The target is an MmcQ/YjbR family DNA-binding protein from Microbacteriaceae.

Target sequence: MDDGVVERFLEGLAGAGAGFPFGEGTRVWKVGGKVFALETERFGRPVVSVKALPENVVHVVAGVDGIAPGYHLNKKHWVTVDAGGIVEPGLVLELIEESHAIVVASLPRRLRLTLDGTATGSLNGDR

Starting minibinder sequence: MSLADLIDRAIFMLKARAEDGVLPKDAIDRLEGILRKAKAAPTQEAKEEVYRAAKAYRDRELRGDDAADFNAILDVLQAIVRR

Here is the predicted structure of the unmutated complex.
Amino acid sequence: MDDGVVERFLEGLAGAGAGFPFGEGTRVWKVGGKVFALETERFGRPVVSVKALPENVVHVVAGVDGIAPGYHLNKKHWVTVDAGGIVEPGLVLELIEESHAIVVASLPRRLRLTLDGTATGSLNGDR
Amino acid sequence: MSLADLIDRAIFMLKARAEDGVLPKDAIDRLEGILRKAKAAPTQEAKEEVYRAAKAYRDRELRGDDAADFNAILDVLQAIVRR
Repeated sequence: MDDGVVERFLEGLAGAGAGFPFGEGTRVWKVGGKVFALETERFGRPVVSVKALPENVVHVVAGVDGIAPGYHLNKKHWVTVDAGGIVEPGLVLELIEESHAIVVASLPRRLRLTLDGTATGSLNGDR
Repeated sequence: MSLADLIDRAIFMLKARAEDGVLPKDAIDRLEGILRKAKAAPTQEAKEEVYRAAKAYRDRELRGDDAADFNAILDVLQAIVRR
């Protein structure tokens, strides 16, 4: 996968913002003040850690090469996904989008309404 | 990675587990407070206090998979002590 594809996808998600709270080695993506993705390297390979529903964590870790339980994260709620070509690119982006949706759903309604107005002109999202 | 960055990573790891309901928020807030004190004044004693408090919490409050999961945090804290 092109190195910039994941970053551009993340930048396009409603209300997504990035920072480096742990130094330059890990880029942390937040929506509504909550983390939904972390980009870093493991063993010289780009990886992205994302939140998933616990049953989906079990399924993708068992069923997809290049997906492991969340590195430095709670392994029941997070996965770490190889973004360097091992995992099918569409699946990488789908998992990122699902993490964003999970975190957005946990936000107070006022924040959710702000995100609908800000980010997704494509809004499949109802208010 | 700087000592401050390692401490911020440990704080993140704790808070993510509080958000996910894996760990009680009040216990996490207490450990975070100790970590922030060590970040402000990173003496060897402060770093070791963080590790001892977190290990005591794990040993006292966590069992099975939850204790094993918490070991990832202890590994980061041990790296802090060794800096």

All structures and effects described here are computed rather than measured, with each comparison resting on how a structure prediction rates the interface.

## Step 1: R17->M/D20->W

The paired edit R17->M/D20->W scores below the starting sequence, which remains the parent sequence. It trades charged residues on the binder's helix 1 for hydrophobic ones. Neither design is placed reliably on the target, so contacts cannot explain the decline.

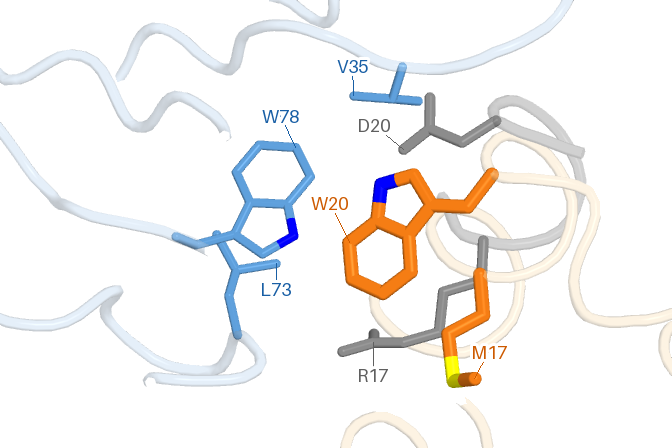
R17->M/D20->W near target V35, L73 and W78, with the old binder laid onto the new pose; old side chains are gray, new ones orange and target residues blue. Here and below, any dashes link polar atoms that lie close in one sampled model; the text follows the consensus of the predictions, so the two can differ.

## Step 2: D8->W/F12->M

With D8->W/F12->M, predicted affinity is lower, and both edits are dropped. Helix 1 gains a bulky ring in place of an acid, while a flexible chain replaces its phenylalanine. The binding mode is still uncertain, leaving no structural explanation.

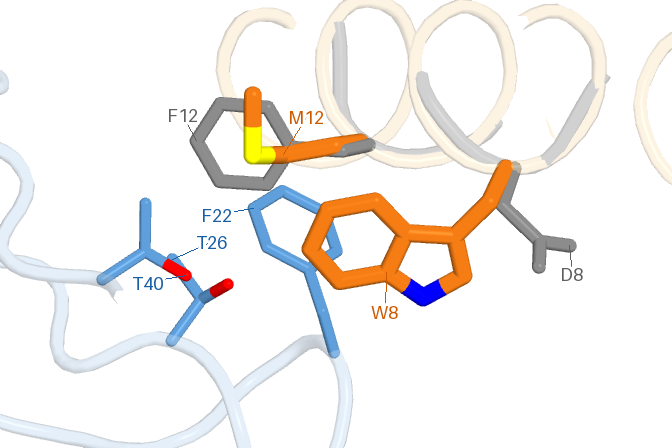
D8->W/F12->M with target F22, T26 and T40, the old binder superimposed on the new pose.

## Step 3: R9->L

R9->L is predicted to diminish binding, so the parent sequence is unchanged. Leucine removes a positive charge from helix 1, but without a dependable pose for either design, the effect cannot be traced to contacts.

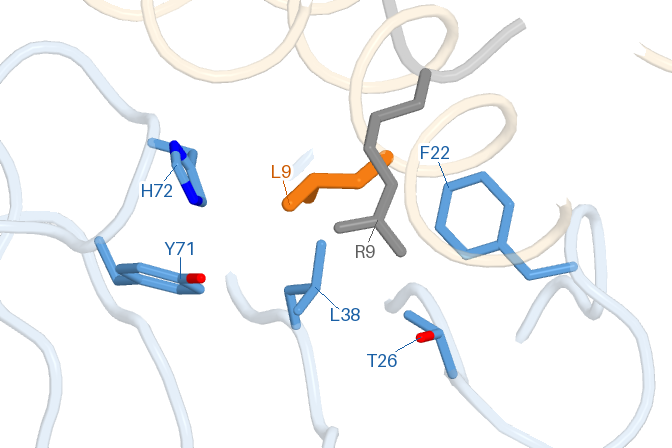
R9->L shown with target F22, T26, L38, Y71 and H72.

## Step 4: A16->N

Predicted binding is far stronger with A16->N, and the edit enters the parent sequence. The binder now takes a well-defined position, with N16 on helix 1 resting against target L73. Asparagine reaches farther than alanine and offers a polar amide, which may help seat the helix on this target loop.

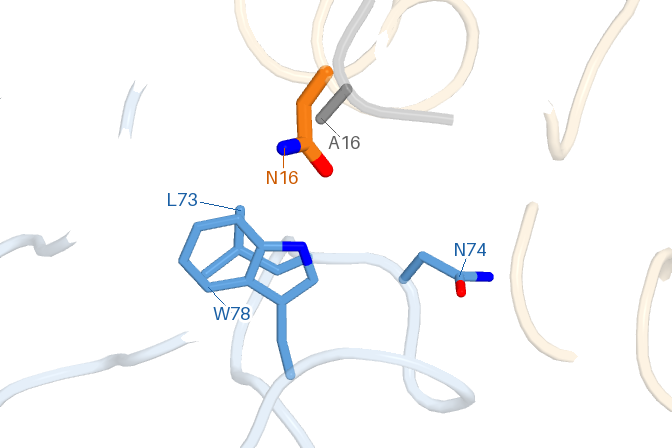
A16->N beside target L73, N74 and W78.

## Step 5: D5->N

D5->N scores far above the parent sequence and is carried forward. Near the start of helix 1, D5 already lies against target F22. N5 keeps that contact and adds a hydrogen bond to the F22 backbone. An amide can donate a hydrogen bond where a carboxylate of similar size cannot, a likely reason for the gain.

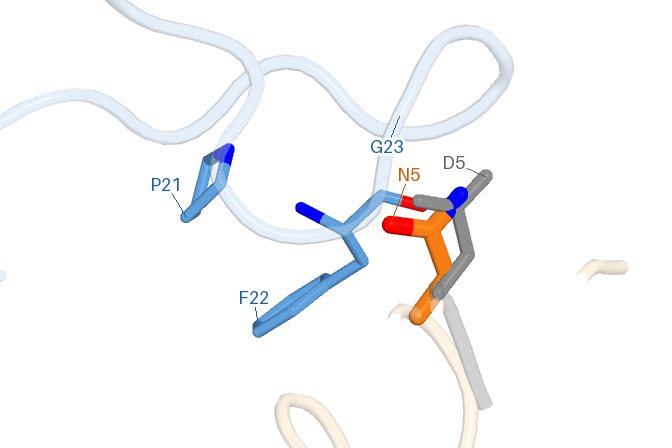
D5->N next to target P21, F22 and G23.

## Step 6: R9->L/A79->E

Together, R9->L/A79->E are predicted to boost binding, and both join the parent sequence. L9 retains arginine's packing against target F22 and H72 but gives up its hydrogen bonds to target T26 and H72. Position 79, on helix 4, has no persistent target contact before or after.

A nonpolar side chain may suit the neighboring rings, but neither edit can be credited separately. R9->L alone scores lower in step 3, so the difference could come from A79->E or from the asparagines now present.

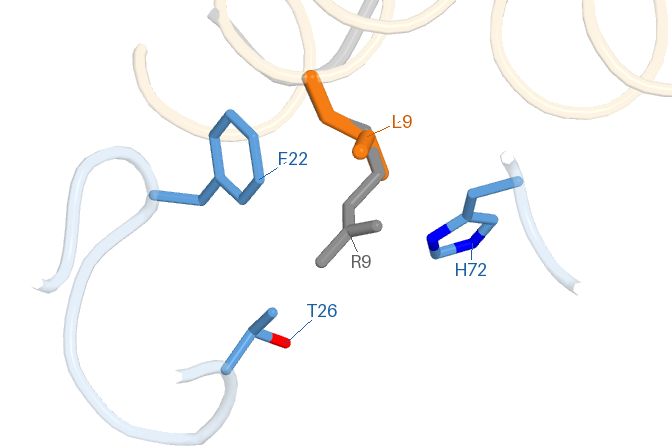
R9->L among target F22, T26 and H72.

## Step 7: F12->V

After F12->V, predicted affinity is much lower, and F12 stays. In the parent sequence, this ring in the middle of helix 1 touches target F22, V35, L38 and L73, a hydrophobic patch formed by strands and loops. The valine variant cannot be placed with confidence, probably because its short side chain fails to fill the patch.

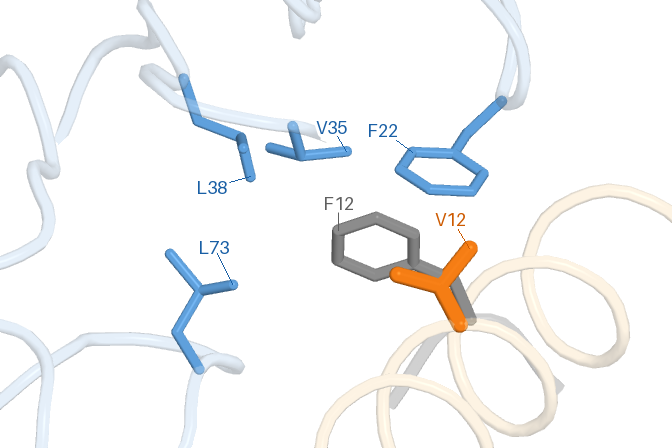
F12->V with target F22, V35, L38 and L73, the variant laid onto the earlier design's pose.

## Step 8: M13->Y

M13->Y scores far below the parent sequence and is set aside. On helix 1, M13 leans on target H72, while Y13 reaches both H72 and L73. The pose shifts, however: binder A72 now meets target H72, binder L9 loses it, and binder N16 loses a hydrogen bond to target N74. The rigid ring seems to fit only by displacing its neighbors.

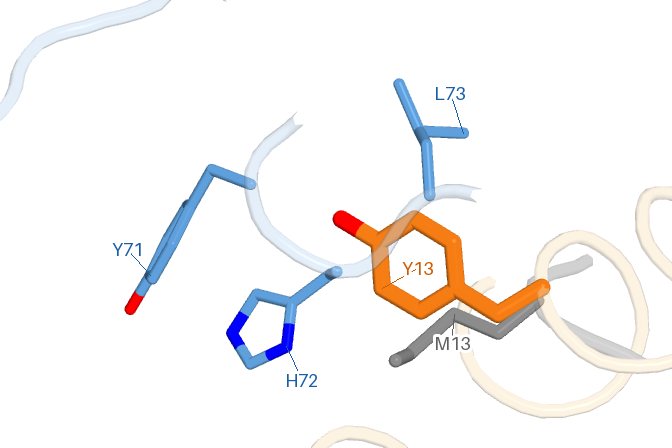
M13->Y alongside target Y71, H72 and L73.

## Step 9: L9->V/N16->A

Predicted binding is far weaker for L9->V/N16->A, and neither edit is kept. V9 still touches target F22 but no longer reaches H72. In the current parent sequence, N16 contacts target L73 and hydrogen bonds to the backbone and side chain of target N74, whereas A16 only grazes L73. Binder D20 also loses its packing against target H77.

Step 4 suggests that removing N16 is costly, although the share owed to valine is not isolated.

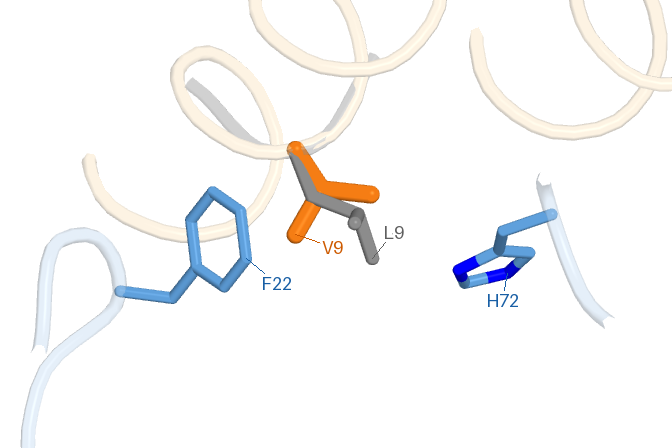
L9->V facing target F22 and H72.

## Step 10: D20->H

D20->H is predicted to diminish binding sharply, so the aspartate is retained. At the end of helix 1, D20 forms a salt bridge with target K51, hydrogen bonds to target N74 and W78, and lies against target H77. Histidine touches K51 and H77 and hydrogen bonds to K51, but lacks the salt bridge and the bonds to N74 and W78. Binder D69 also loses its hydrogen bond to the backbone of target K75. This site appears to prefer a compact, negatively charged group.

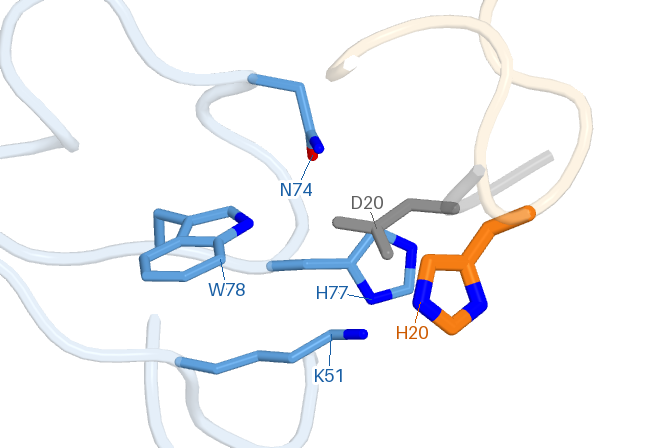
D20->H with target K51, N74, H77 and W78.

## Step 11: R17->L

Predicted affinity is far lower with R17->L, which is discarded. From helix 1, R17 hydrogen bonds to the backbone of target H72 and L73 and runs along L73 and N74. Leucine keeps only the N74 contact. Hydrogen bonds from binder N16 to target N74 and from binder D20 to target W78 disappear as well.

Arginine sits close to the like charge of target K75, but its hold on the loop apparently outweighs any repulsion.

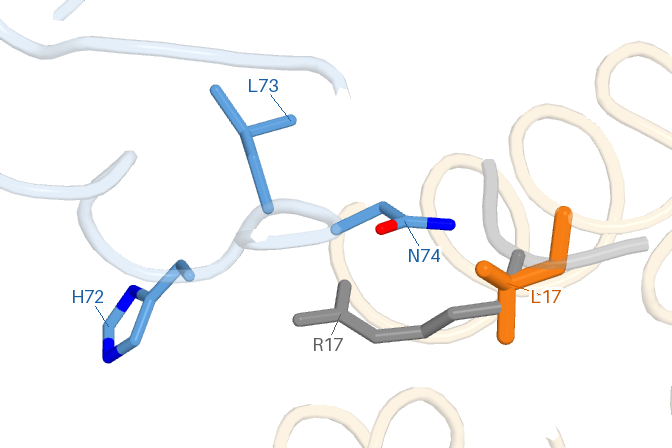
R17->L beside target H72, L73 and N74.

## Step 12: M1->Y/D20->Q

The combination M1->Y/D20->Q scores far below the parent sequence and is not adopted. At the binder's N terminus, M1 rests on target F22, while Y1 merely brushes target F22 and T26. Q20 preserves contact with target H77 but none of aspartate's salt bridging or hydrogen bonding, and binder N16 loses a hydrogen bond to target N74. This agrees with a need for charge at position 20, though the tyrosine may contribute.

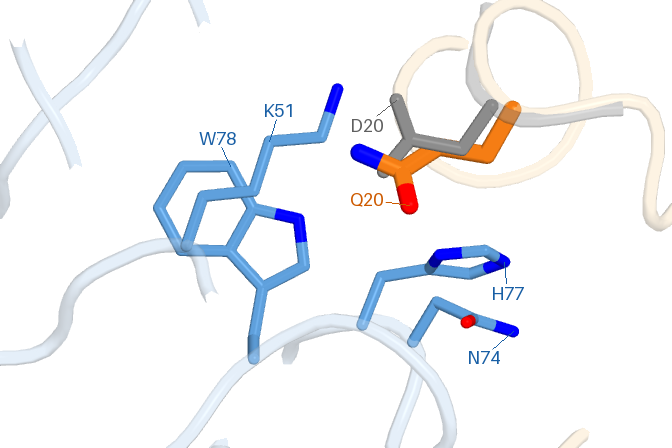
D20->Q near target K51, N74, H77 and W78.

## Step 13: D8->L

With D8->L, predicted binding is weaker, and the parent sequence stands. Either side chain lies against target F22 from helix 1. The differences arise farther away, where target N74 loses hydrogen bonds with binder N16 and D20 and gains one with binder D69. That rearrangement may account for the decline, since the local contact does not.

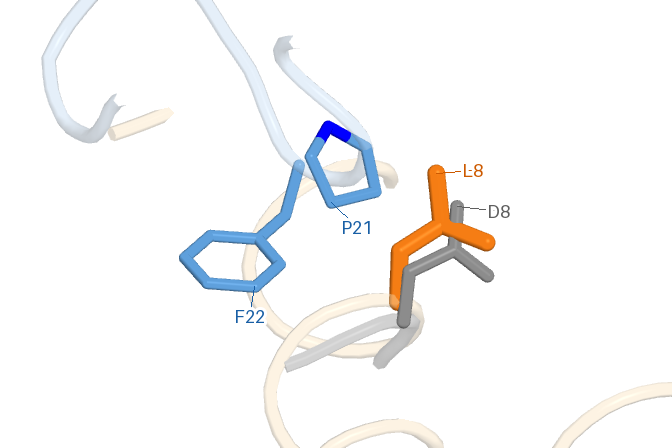
D8->L next to target P21 and F22.

## Step 14: D8->I

D8->I leaves predicted affinity about the same, and D8 is kept. Isoleucine touches target F22 as aspartate does. Taken with the leucine result, this suggests that an aliphatic side chain at position 8 brings no benefit, even beside an aromatic ring.

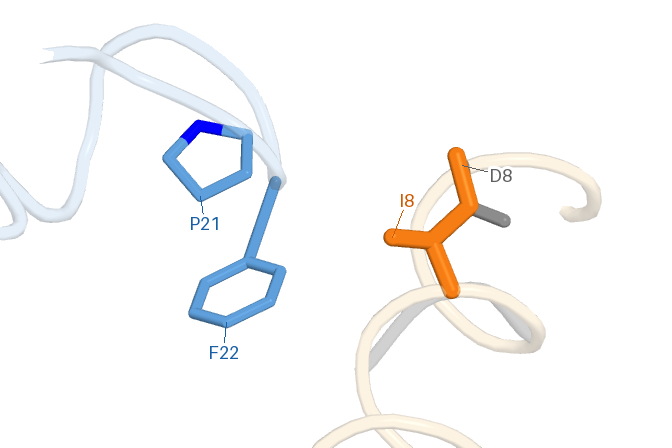
D8->I shown with target P21 and F22.

## Step 15: N16->Y

N16->Y is predicted to diminish binding greatly, so asparagine remains. Tyrosine contacts target V35 as well as L73 but forfeits the hydrogen bonds to target N74. Binder R17 loses its packing and backbone hydrogen bond with target L73, while binder A72 picks up target Y71. The added packing seems a poor exchange for those polar contacts. With both alanine and tyrosine scoring lower, position 16 appears to need a modestly sized polar group.

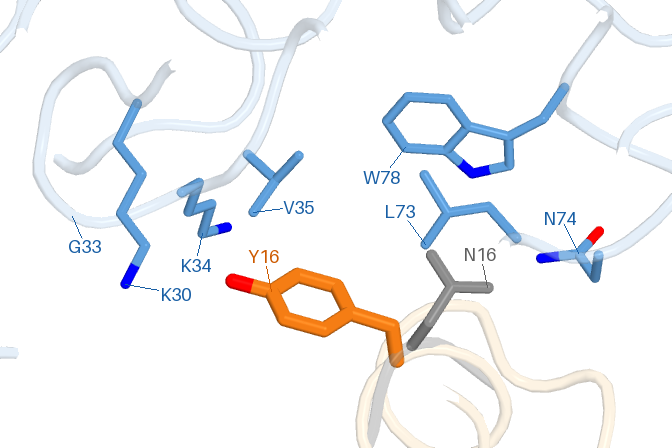
N16->Y amid target residues including V35, L73, N74 and W78.

## Step 16: L9->Y

L9->Y scores about level with the parent sequence, which keeps leucine. Y9 maintains contact with target F22 and H72 and adds a hydrogen bond to H72. Meanwhile, binder F12 loses target V35, and binder D69 loses its bond to the backbone of target K75. The gain and the losses may roughly cancel.

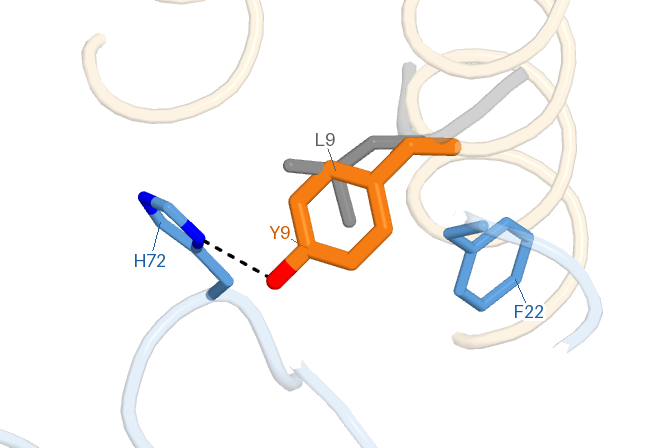
L9->Y alongside target F22 and H72.

## Step 17: D8->V/M13->E

For D8->V/M13->E, predicted binding is much weaker, and the pair is rejected. In the parent sequence, D8 touches target F22 and M13 touches target H72, but the variant has no reliable pose to compare. Since position 8 tolerates isoleucine, which resembles valine, the new charge at position 13 is the likelier cause, though neither edit is tested alone.

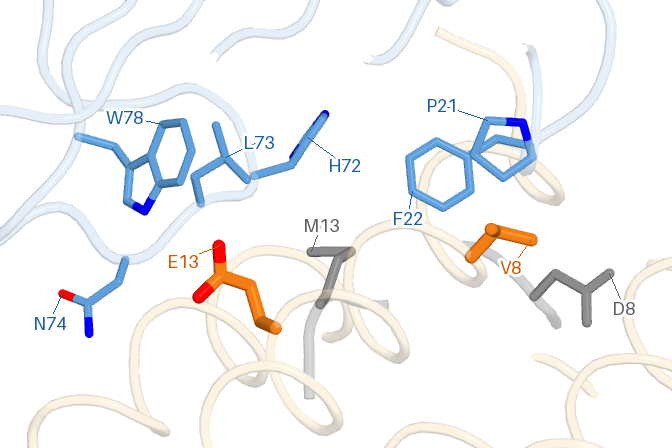
D8->V/M13->E with target P21, F22, H72, L73, N74 and W78.

## What the target wants from a binder

The best design of the series comes from step 6. It carries D5->N/R9->L/A16->N/A79->E, has a confidently modelled interface and scores far above the start.

Final sequence: MSLANLIDLAIFMLKNRAEDGVLPKDAIDRLEGILRKAKAAPTQEAKEEVYRAAKAYRDRELRGDDAADFNAILDVLQEIVRR

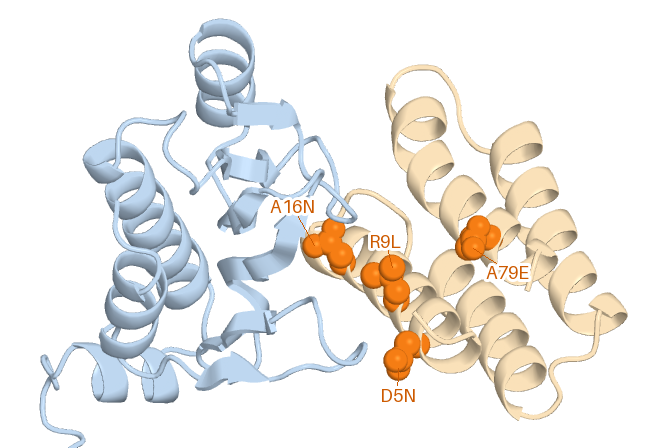
The whole final complex, with the target pale blue, the binder pale orange and side chains that differ from the start as orange spheres.

The predictions favor an interface carried by helix 1, with a hydrophobic center and polar contacts on either side. At the center, binder F12 covers target F22, V35, L38 and L73. Beside it, leucine or tyrosine at position 9 spans target F22 and H72, and a flexible methionine at position 13 lies against H72.

Toward the start of the helix, the preferred residue at position 5 is asparagine, which bonds to the backbone of target F22. Toward its end, the models favor asparagine at 16 for target L73 and N74, arginine at 17 for the backbone of target H72 and L73, and aspartate at 20 for target K51, N74 and W78. Position 8 accepts aspartate or isoleucine but does less well with leucine, and binder E79 has no established role of its own.

The predictions argue against shrinking F12 or N16, placing tyrosine at 13 or 16, and replacing R17 or D20 with neutral residues. Extra packing is not expected to help when it costs hydrogen bonds to the target loop around N74.